# Editing a minibinder against a response regulator receiver protein

The target was a response regulator receiver protein from Desulfovibrionaceae.

Target sequence: MKIMIVEKDLEFREHLALRLESAGLTVSESGNLQEAEKLARKSNSELDCVVLGLSGFGRSSLEFMENISTAVPELKVVLINRHNKIPLSIEAMNLGACAEISVPVDIAALAKTLHRCCSGCADKEH

Starting binder: QKYYEEYGISEKEFARLIRDFLKKNRKKMSPAMKKILENLAKQGPTEENLQIFHELIKKFFLNQ

Backbone model:
């Protein structure tokens, strides 16, 4: 499974990437929404998921989600809401975010959520 | 608007978010959850109501 972490805070992003890599995921990083969109649009990106940090980008994250859903509709988005920006999270969920992870991040829970949201035709077990 | 500045959302926008969520997910939503959300919209975007709506949405999508 290949994911991209899109998060403005460098220290948080780097530590999260290392922890997810240690959990067996293939991880790339971006601190910039325009760069992240360009990378996600590449035909050979092979991304299964984006982990999007809402707090640092604010409402620009909603435009990013709309653009990705149009250009790369198969790419799933999981949210991290570090500063509990509730209205922003609600709007992002209405735009099609698959889930939201709270801080402090539980890597096992995040990895489980990523596998559930982003494993191709994976459905909730009956 | 006072609620927007204090909690980051206006009363009008809070009602819109609830209405959009209800419309988009009507087929998968229980009558009990629908009633709770409709009551939240009437009550407005208090800190407690924002937290309730947030937890309901997270739980709703967890069950997808």
């Amino acid at each position: 499974m290949k994911i991209m972490i899109v998060e403005k805070d460098l220290e948080f992003r780097e530590h999260l990437a290392l922890r997810l890599e240690s959990a067996g995921l293939t991880v790339s990083e971006s601190g910039n929404l325009q760069e992240a969109e360009k990378l996600a649009r590449k035909s050979n990106s092979e991304l299964d998921c984006v982990v999007l940090g809402l707090s640092g980008f604010g409402r620009s994250s909603l435009e990013f989600m709309e653009n990705i859903s149009t250009a790369v509709p198969e790419l799933k988005v999981v949210l991290i809401n570090r500063h509990n920006k509730i209205p922003l999270s609600i709007e992002a969920m209405n735009l099609g975010a698959c889930a939201e992870i709270s801080v402090p991040v539980d890597i096992a829970a995040l990895a489980k959520t990523l596998h559930r949201c982003c494993s191709g035709c994976a459905d909730k077990e009956h | 608007q006072k609620y927007y500045e204090e909690y980051g959302i206006s009363e009008k926008e809070f009602a819109r978010l609830i209405r959009d969520f209800l419309k988009k997910n009507r087929k998968k939503m229980s009558p009990a959850m629908k009633k709770i959300l409709e009551n939240l919209a009437k009550q407005g975007p208090t800190e407690e109501n924002l937290q309730i709506f947030h937890e309901l949405i997270k739980k709703f999508f967890l069950n997808q």

All structures and outcomes here were computed, so real binding may differ.

## Step 1: methionine in place of Ile57

Ile57, in the binder's fourth helix, lay against target Ile90 and Met93. Methionine in its place was predicted to enhance affinity, and this design became the parent, the best so far and the basis for further edits.

Met57 kept both partners. Binder His54 gained packing against target Ser89, and binder Lys58 against target Met93, while binder Arg16 lost its salt bridge to target Glu91. A flexible, unbranched side chain may have let the helix settle more closely.

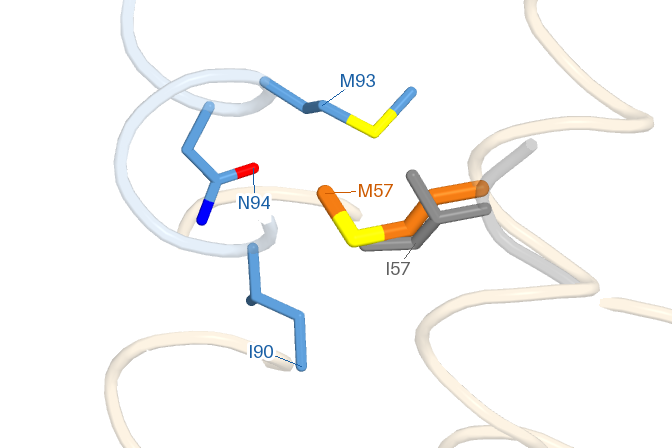
Methionine in place of binder Ile57 near target Ile90, Met93 and Asn94, with the old side chain gray, the new one orange and target residues blue. The close-ups each come from a single predicted structure, whose polar contacts are dashed; the text counts only contacts that most of the models share.

## Step 2: phenylalanine in place of Ile9

Ile9, in a binder loop, touched target Pro87. Next to the parent, the phenylalanine variant was predicted to bind better, and it was carried forward.

Phe9 reached target Ile90 and Glu91 as well as Pro87. Its broad ring probably covered more of this largely nonpolar patch.

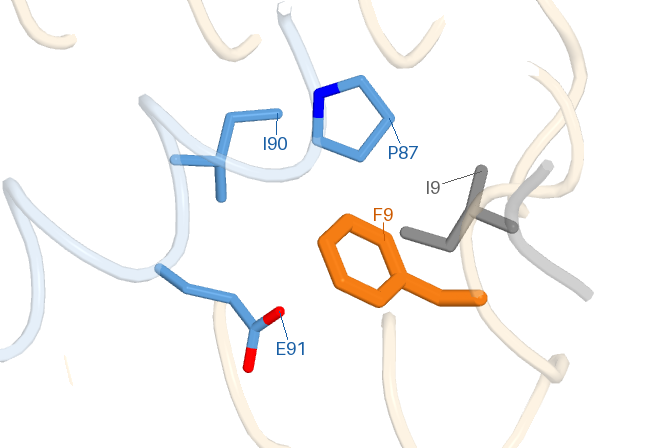
Phenylalanine in place of binder Ile9, with target Pro87, Ile90 and Glu91.

## Step 3: serine in place of Phe9

Phe9 now rested on target Pro87, Ile90 and Glu91. The computed consequence of serine here was a large loss in binding, and the parent was kept.

Ser9 made no lasting contact. Binder Tyr7 now met target Pro87, and binder Glu13 came near the like-charged target Glu91. The order of phenylalanine over isoleucine, with serine far behind phenylalanine, suggested a need for nonpolar bulk.

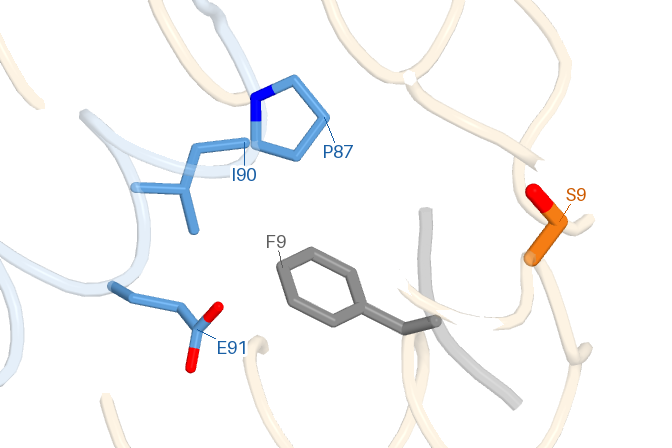
Serine in place of binder Phe9, with target Pro87, Ile90 and Glu91.

## Step 4: leucine in place of Lys27

Lys27, in the binder's second helix, had no regular partner on the target. Leucine was predicted to be roughly affinity-neutral and was not adopted.

Leu27 found no partner either, so the added nonpolar surface presumably had nothing to bury itself against.

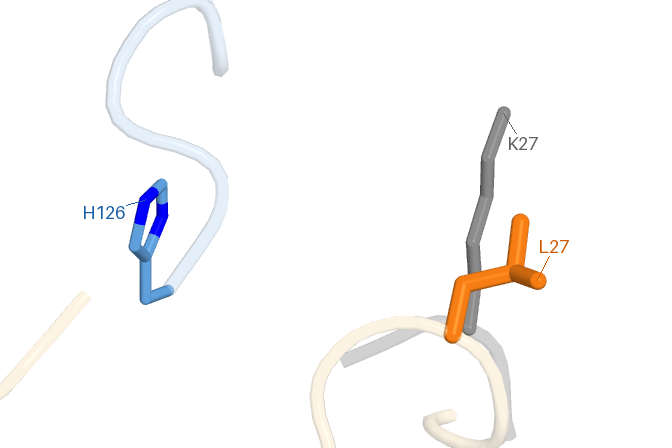
Leucine in place of binder Lys27, with target His126.

## Step 5: aspartate in place of Glu5, asparagine in place of Leu17, isoleucine in place of Met57

Binder Glu5, in the first helix, made no consistent target contact. Leu17, in the second, touched target Asn94 and shared a backbone hydrogen bond with it, while Met57 lay on target Ile90 and Met93. The triple variant was predicted to bind worse than the parent and was set aside.

Asp5 stayed out of contact. Asn17 kept the backbone bond, added another hydrogen bond to Asn94 and touched Ile90. Ile57 reached only Met93, and binder Lys58 lost its contact with that residue. Undoing step 1 plausibly contributed, but these edits could not be judged separately.

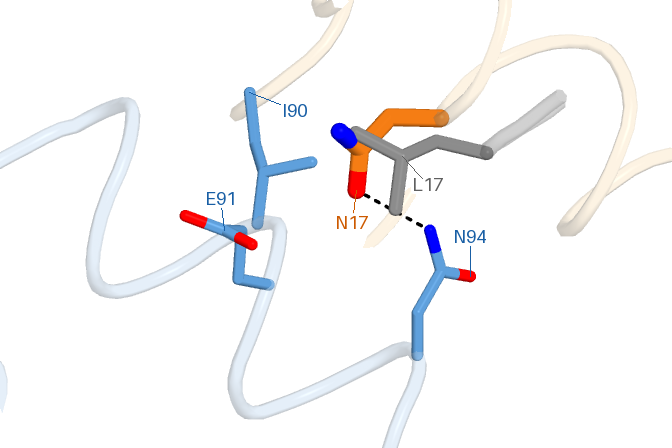
Asparagine in place of binder Leu17, with target Ile90, Glu91 and Asn94.

## Step 6: leucine in place of Met57

Binder Met57 spanned target Ile90 and Met93. With leucine there, the modelled complex suffered a large loss, so methionine stayed.

Leu57 touched the same residues, although the backbone hydrogen bond between binder Leu17 and target Asn94 disappeared. The contacts alone hardly explained so large a drop; perhaps a branched side chain fitted less well.

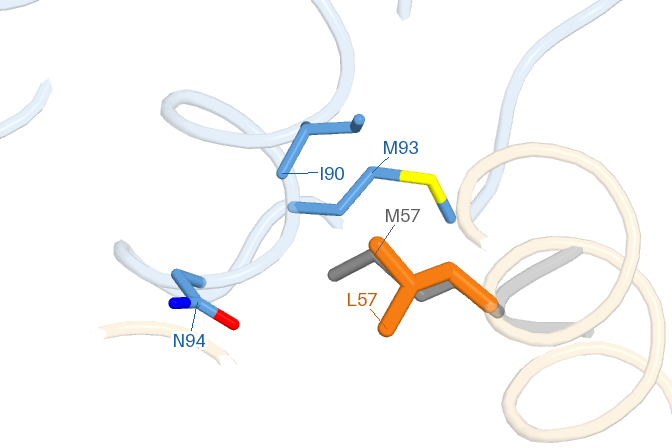
Leucine in place of binder Met57, with target Ile90, Met93 and Asn94.

## Step 7: valine in place of Met57

The same methionine, lying on target Ile90 and Met93, was exchanged for valine. This edit was predicted to reduce affinity sharply and was dropped.

Val57 touched only Met93, and the binder shifted on the target. Binder Phe9 lost target Ile90 and Glu91, while binder Leu17 lost its backbone bond to target Asn94 and met target Pro87. Isoleucine, leucine and valine all branch and all trailed methionine, suggesting that reach and flexibility mattered beyond hydrophobicity.

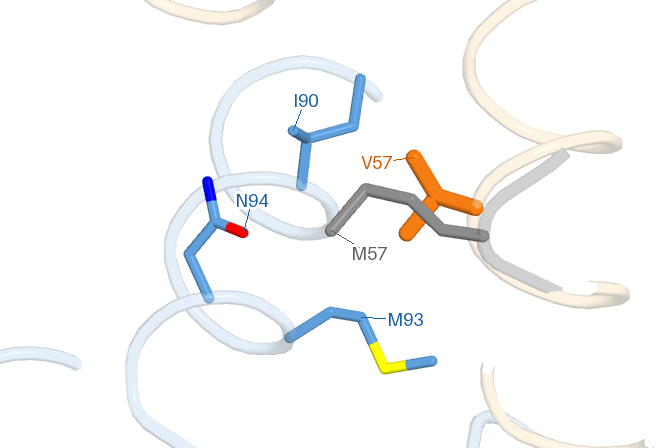
Valine in place of binder Met57, with target Ile90, Met93 and Asn94.

## Step 8: leucine in place of Phe53

Phe53, in the binder's fourth helix, leaned on target Ile90. The leucine variant was expected to bind about as well as the parent, which was retained.

Leu53 still met Ile90, so an aromatic ring seemed dispensable. Binder Leu17 also reached Ile90 but lost its backbone bond to target Asn94, and binder His54 no longer packed against target Ser89. Losing that backbone bond was therefore not always costly.

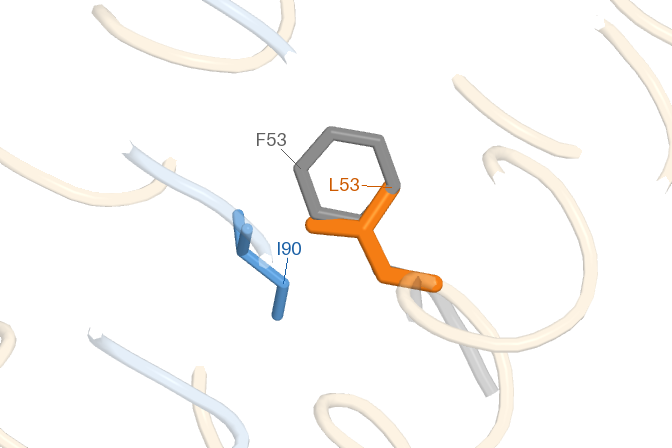
Leucine in place of binder Phe53, with target Ile90.

## Step 9: lysine in place of Phe61

Phe61, near the end of the binder's fourth helix, contacted Cys98 in a target loop. Lysine brought a predicted gain in complex formation and entered the parent.

Lys61 lay against target Met93 and Cys98 and hydrogen-bonded to the backbone of target Ala97. Lysine has a nonpolar stem and an amino tip, a combination that probably suited a loop with an accessible carbonyl.

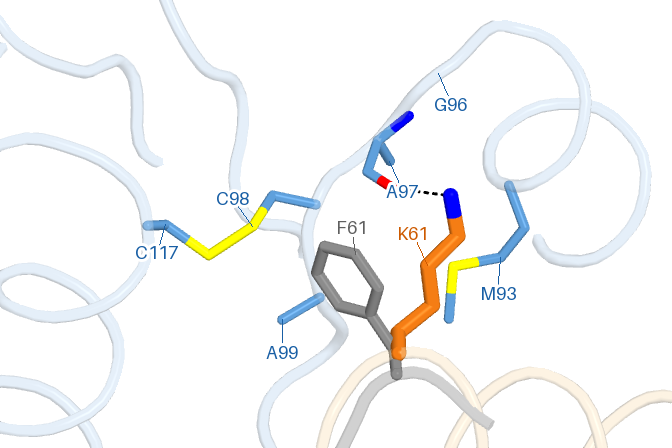
Lysine in place of binder Phe61, with target Met93, Gly96, Ala97, Cys98, Ala99 and Cys117.

## Step 10: lysine in place of Gln43

Gln43, in the binder's third helix, sat away from the target. Lysine left predicted affinity about the same and was not kept.

Lys43 was also out of contact, its charge presumably too distant to matter.

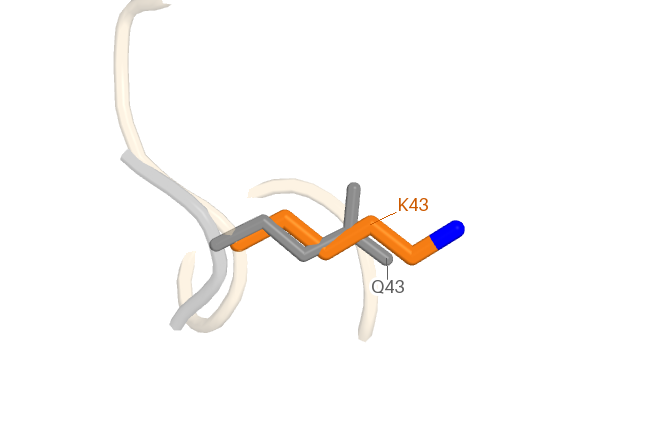
Lysine in place of binder Gln43, with no target residue near enough to draw.

## Step 11: asparagine in place of Glu11

Glu11, in the binder's second helix, did not engage the target. The asparagine variant was predicted to bind about equally well, and the parent stood.

Asn11 made no contact either, which probably explained why removing the charge mattered little.

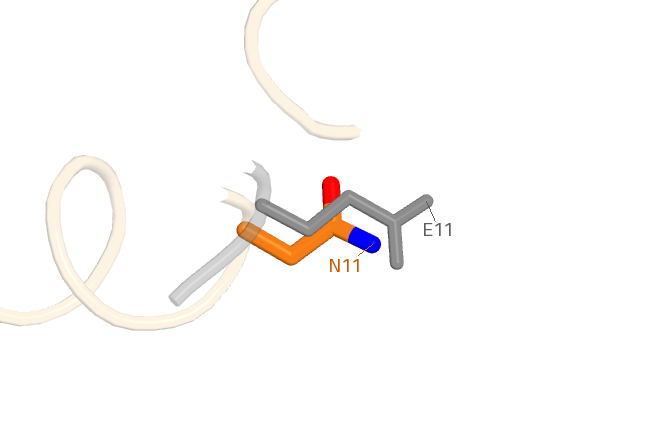
Asparagine in place of binder Glu11, with no target residue near enough to draw.

## Step 12: phenylalanine in place of Leu17

Binder Leu17 touched target Asn94 and formed a backbone hydrogen bond with it. Phenylalanine caused a large loss in computed binding and was discarded.

Yet Phe17 kept both interactions and added target Ile90 and Glu91, so the contacts did not explain the result. The ring may have crowded the patch already covered by binder Phe9.

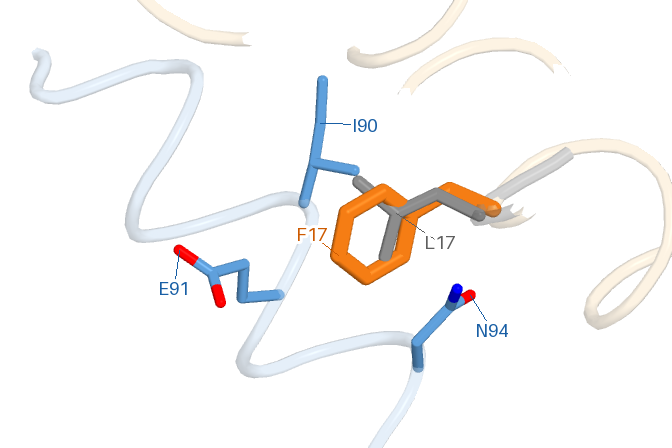
Phenylalanine in place of binder Leu17, with target Ile90, Glu91 and Asn94.

## Step 13: tyrosine in place of Gln51

Gln51, in the binder's fourth helix, rested against target Ile86. Tyrosine was classed as roughly neutral for predicted affinity, and glutamine remained.

Tyr51 touched only the same residue, so the larger ring apparently found nothing more to use.

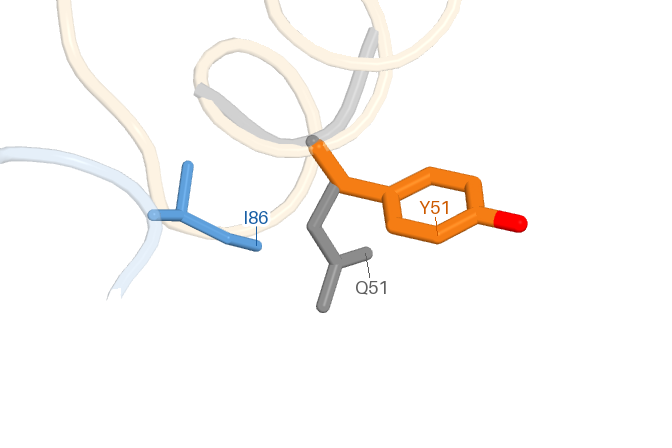
Tyrosine in place of binder Gln51, with target Ile86.

## Step 14: alanine in place of Lys61

Binder Lys61 contacted target Met93 and Cys98 and bonded to the backbone of target Ala97. Compared with the parent, the alanine variant was predicted to bind worse, so lysine was kept.

Ala61 only grazed target Met93, Cys98 and Ala99. The Ala97 bond was gone, as was the backbone bond between binder Leu17 and target Asn94. Since phenylalanine had also trailed lysine, the position seemed to reward length combined with a hydrogen-bond donor.

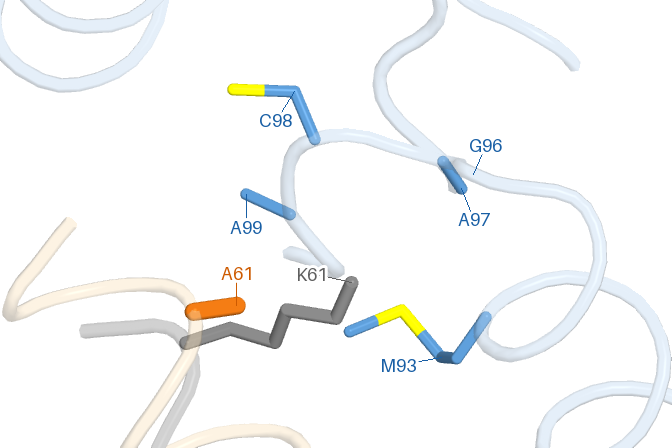
Alanine in place of binder Lys61, with target Met93, Gly96, Ala97, Cys98 and Ala99.

## Step 15: proline in place of Phe21

Phe21, within the binder's second helix, just brushed target Asn94. The predicted effect of proline on complex formation was a large loss, and the parent was unchanged.

Pro21 packed against Asn94, binder Arg16 regained its salt bridge to target Glu91, and binder Leu17 met target Pro87 and Ile90. However, Leu17 lost its backbone bond to Asn94, and binder Phe9 lost Ile90 and Glu91. Proline lacks the amide hydrogen that a helix needs and may have distorted this one.

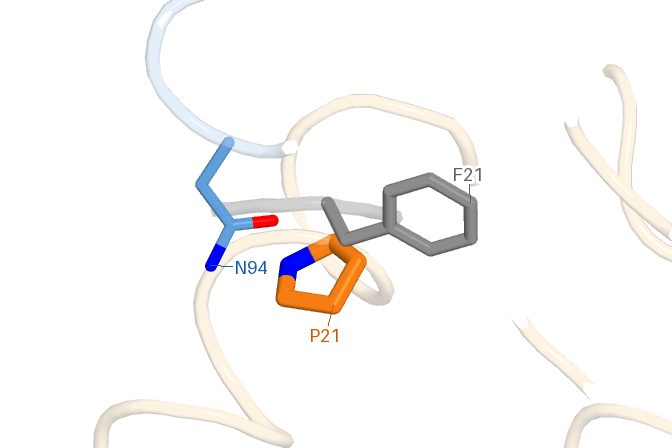
Proline in place of binder Phe21, with target Asn94.

## Step 16: lysine in place of Tyr4, arginine in place of Lys12, alanine in place of Leu62

Binder Tyr4 and Lys12, in the first and second helices, had no persistent target contacts. Leu62, in the fourth, lightly touched target Arg116. Together the edits were predicted to enhance affinity, and all were carried forward.

Lys4 and Arg12 remained out of contact, and Ala62 still only skimmed Arg116. Binder Lys61 gained a hydrogen bond to the backbone of target Met93. That bond may have helped, but no single edit could be credited.

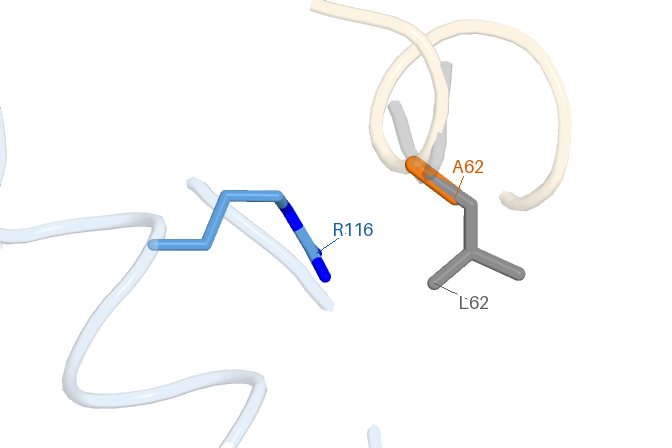
Alanine in place of binder Leu62, with target Arg116.

## The resulting design

Step 16 gave the best design overall, with a confidently modelled interface and predicted binding far better than at the start. It carried Lys4, Phe9, Arg12, Met57, Lys61 and Ala62.

Final binder: QKYKEEYGFSEREFARLIRDFLKKNRKKMSPAMKKILENLAKQGPTEENLQIFHELMKKFKANQ

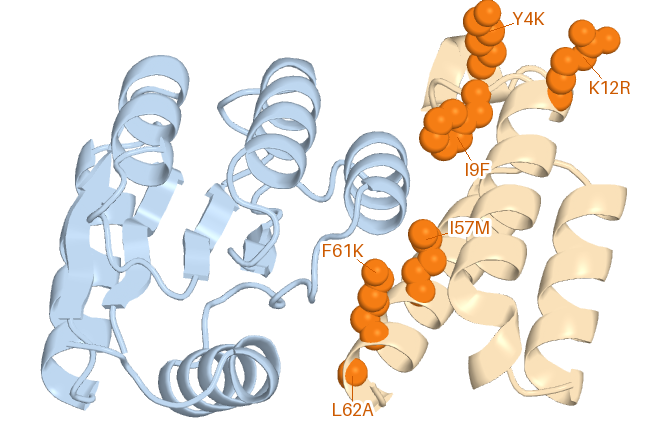
The final complex, with the target pale blue, the binder pale orange and side chains that differ from the start as orange spheres.

## What this target wants from a binder

The predictions favored nonpolar coverage of the target's helical surface at Pro87, Ile90 and Met93. On the binder, this meant a large ring at position 9, flexible methionine at 57, and either phenylalanine or leucine at 53. At 61 they favored lysine, long enough to pack and donate hydrogen bonds to the target backbone at Met93 and Ala97.

Binder Leu17 and Lys24 also hydrogen-bonded to target Asn94, and binder His54 to target Ser89 and Glu100. Binder Lys58 packed against target Met93 and Glu100, and binder Gln51 against target Ile86. Positions 24, 54 and 58 were never varied, so their preferences remained untested.

Single edits at binder positions 11, 27, 43 and 51 made little predicted difference. The predictions argued against serine at 9, phenylalanine at 17, proline at 21, branched side chains at 57 and alanine at 61.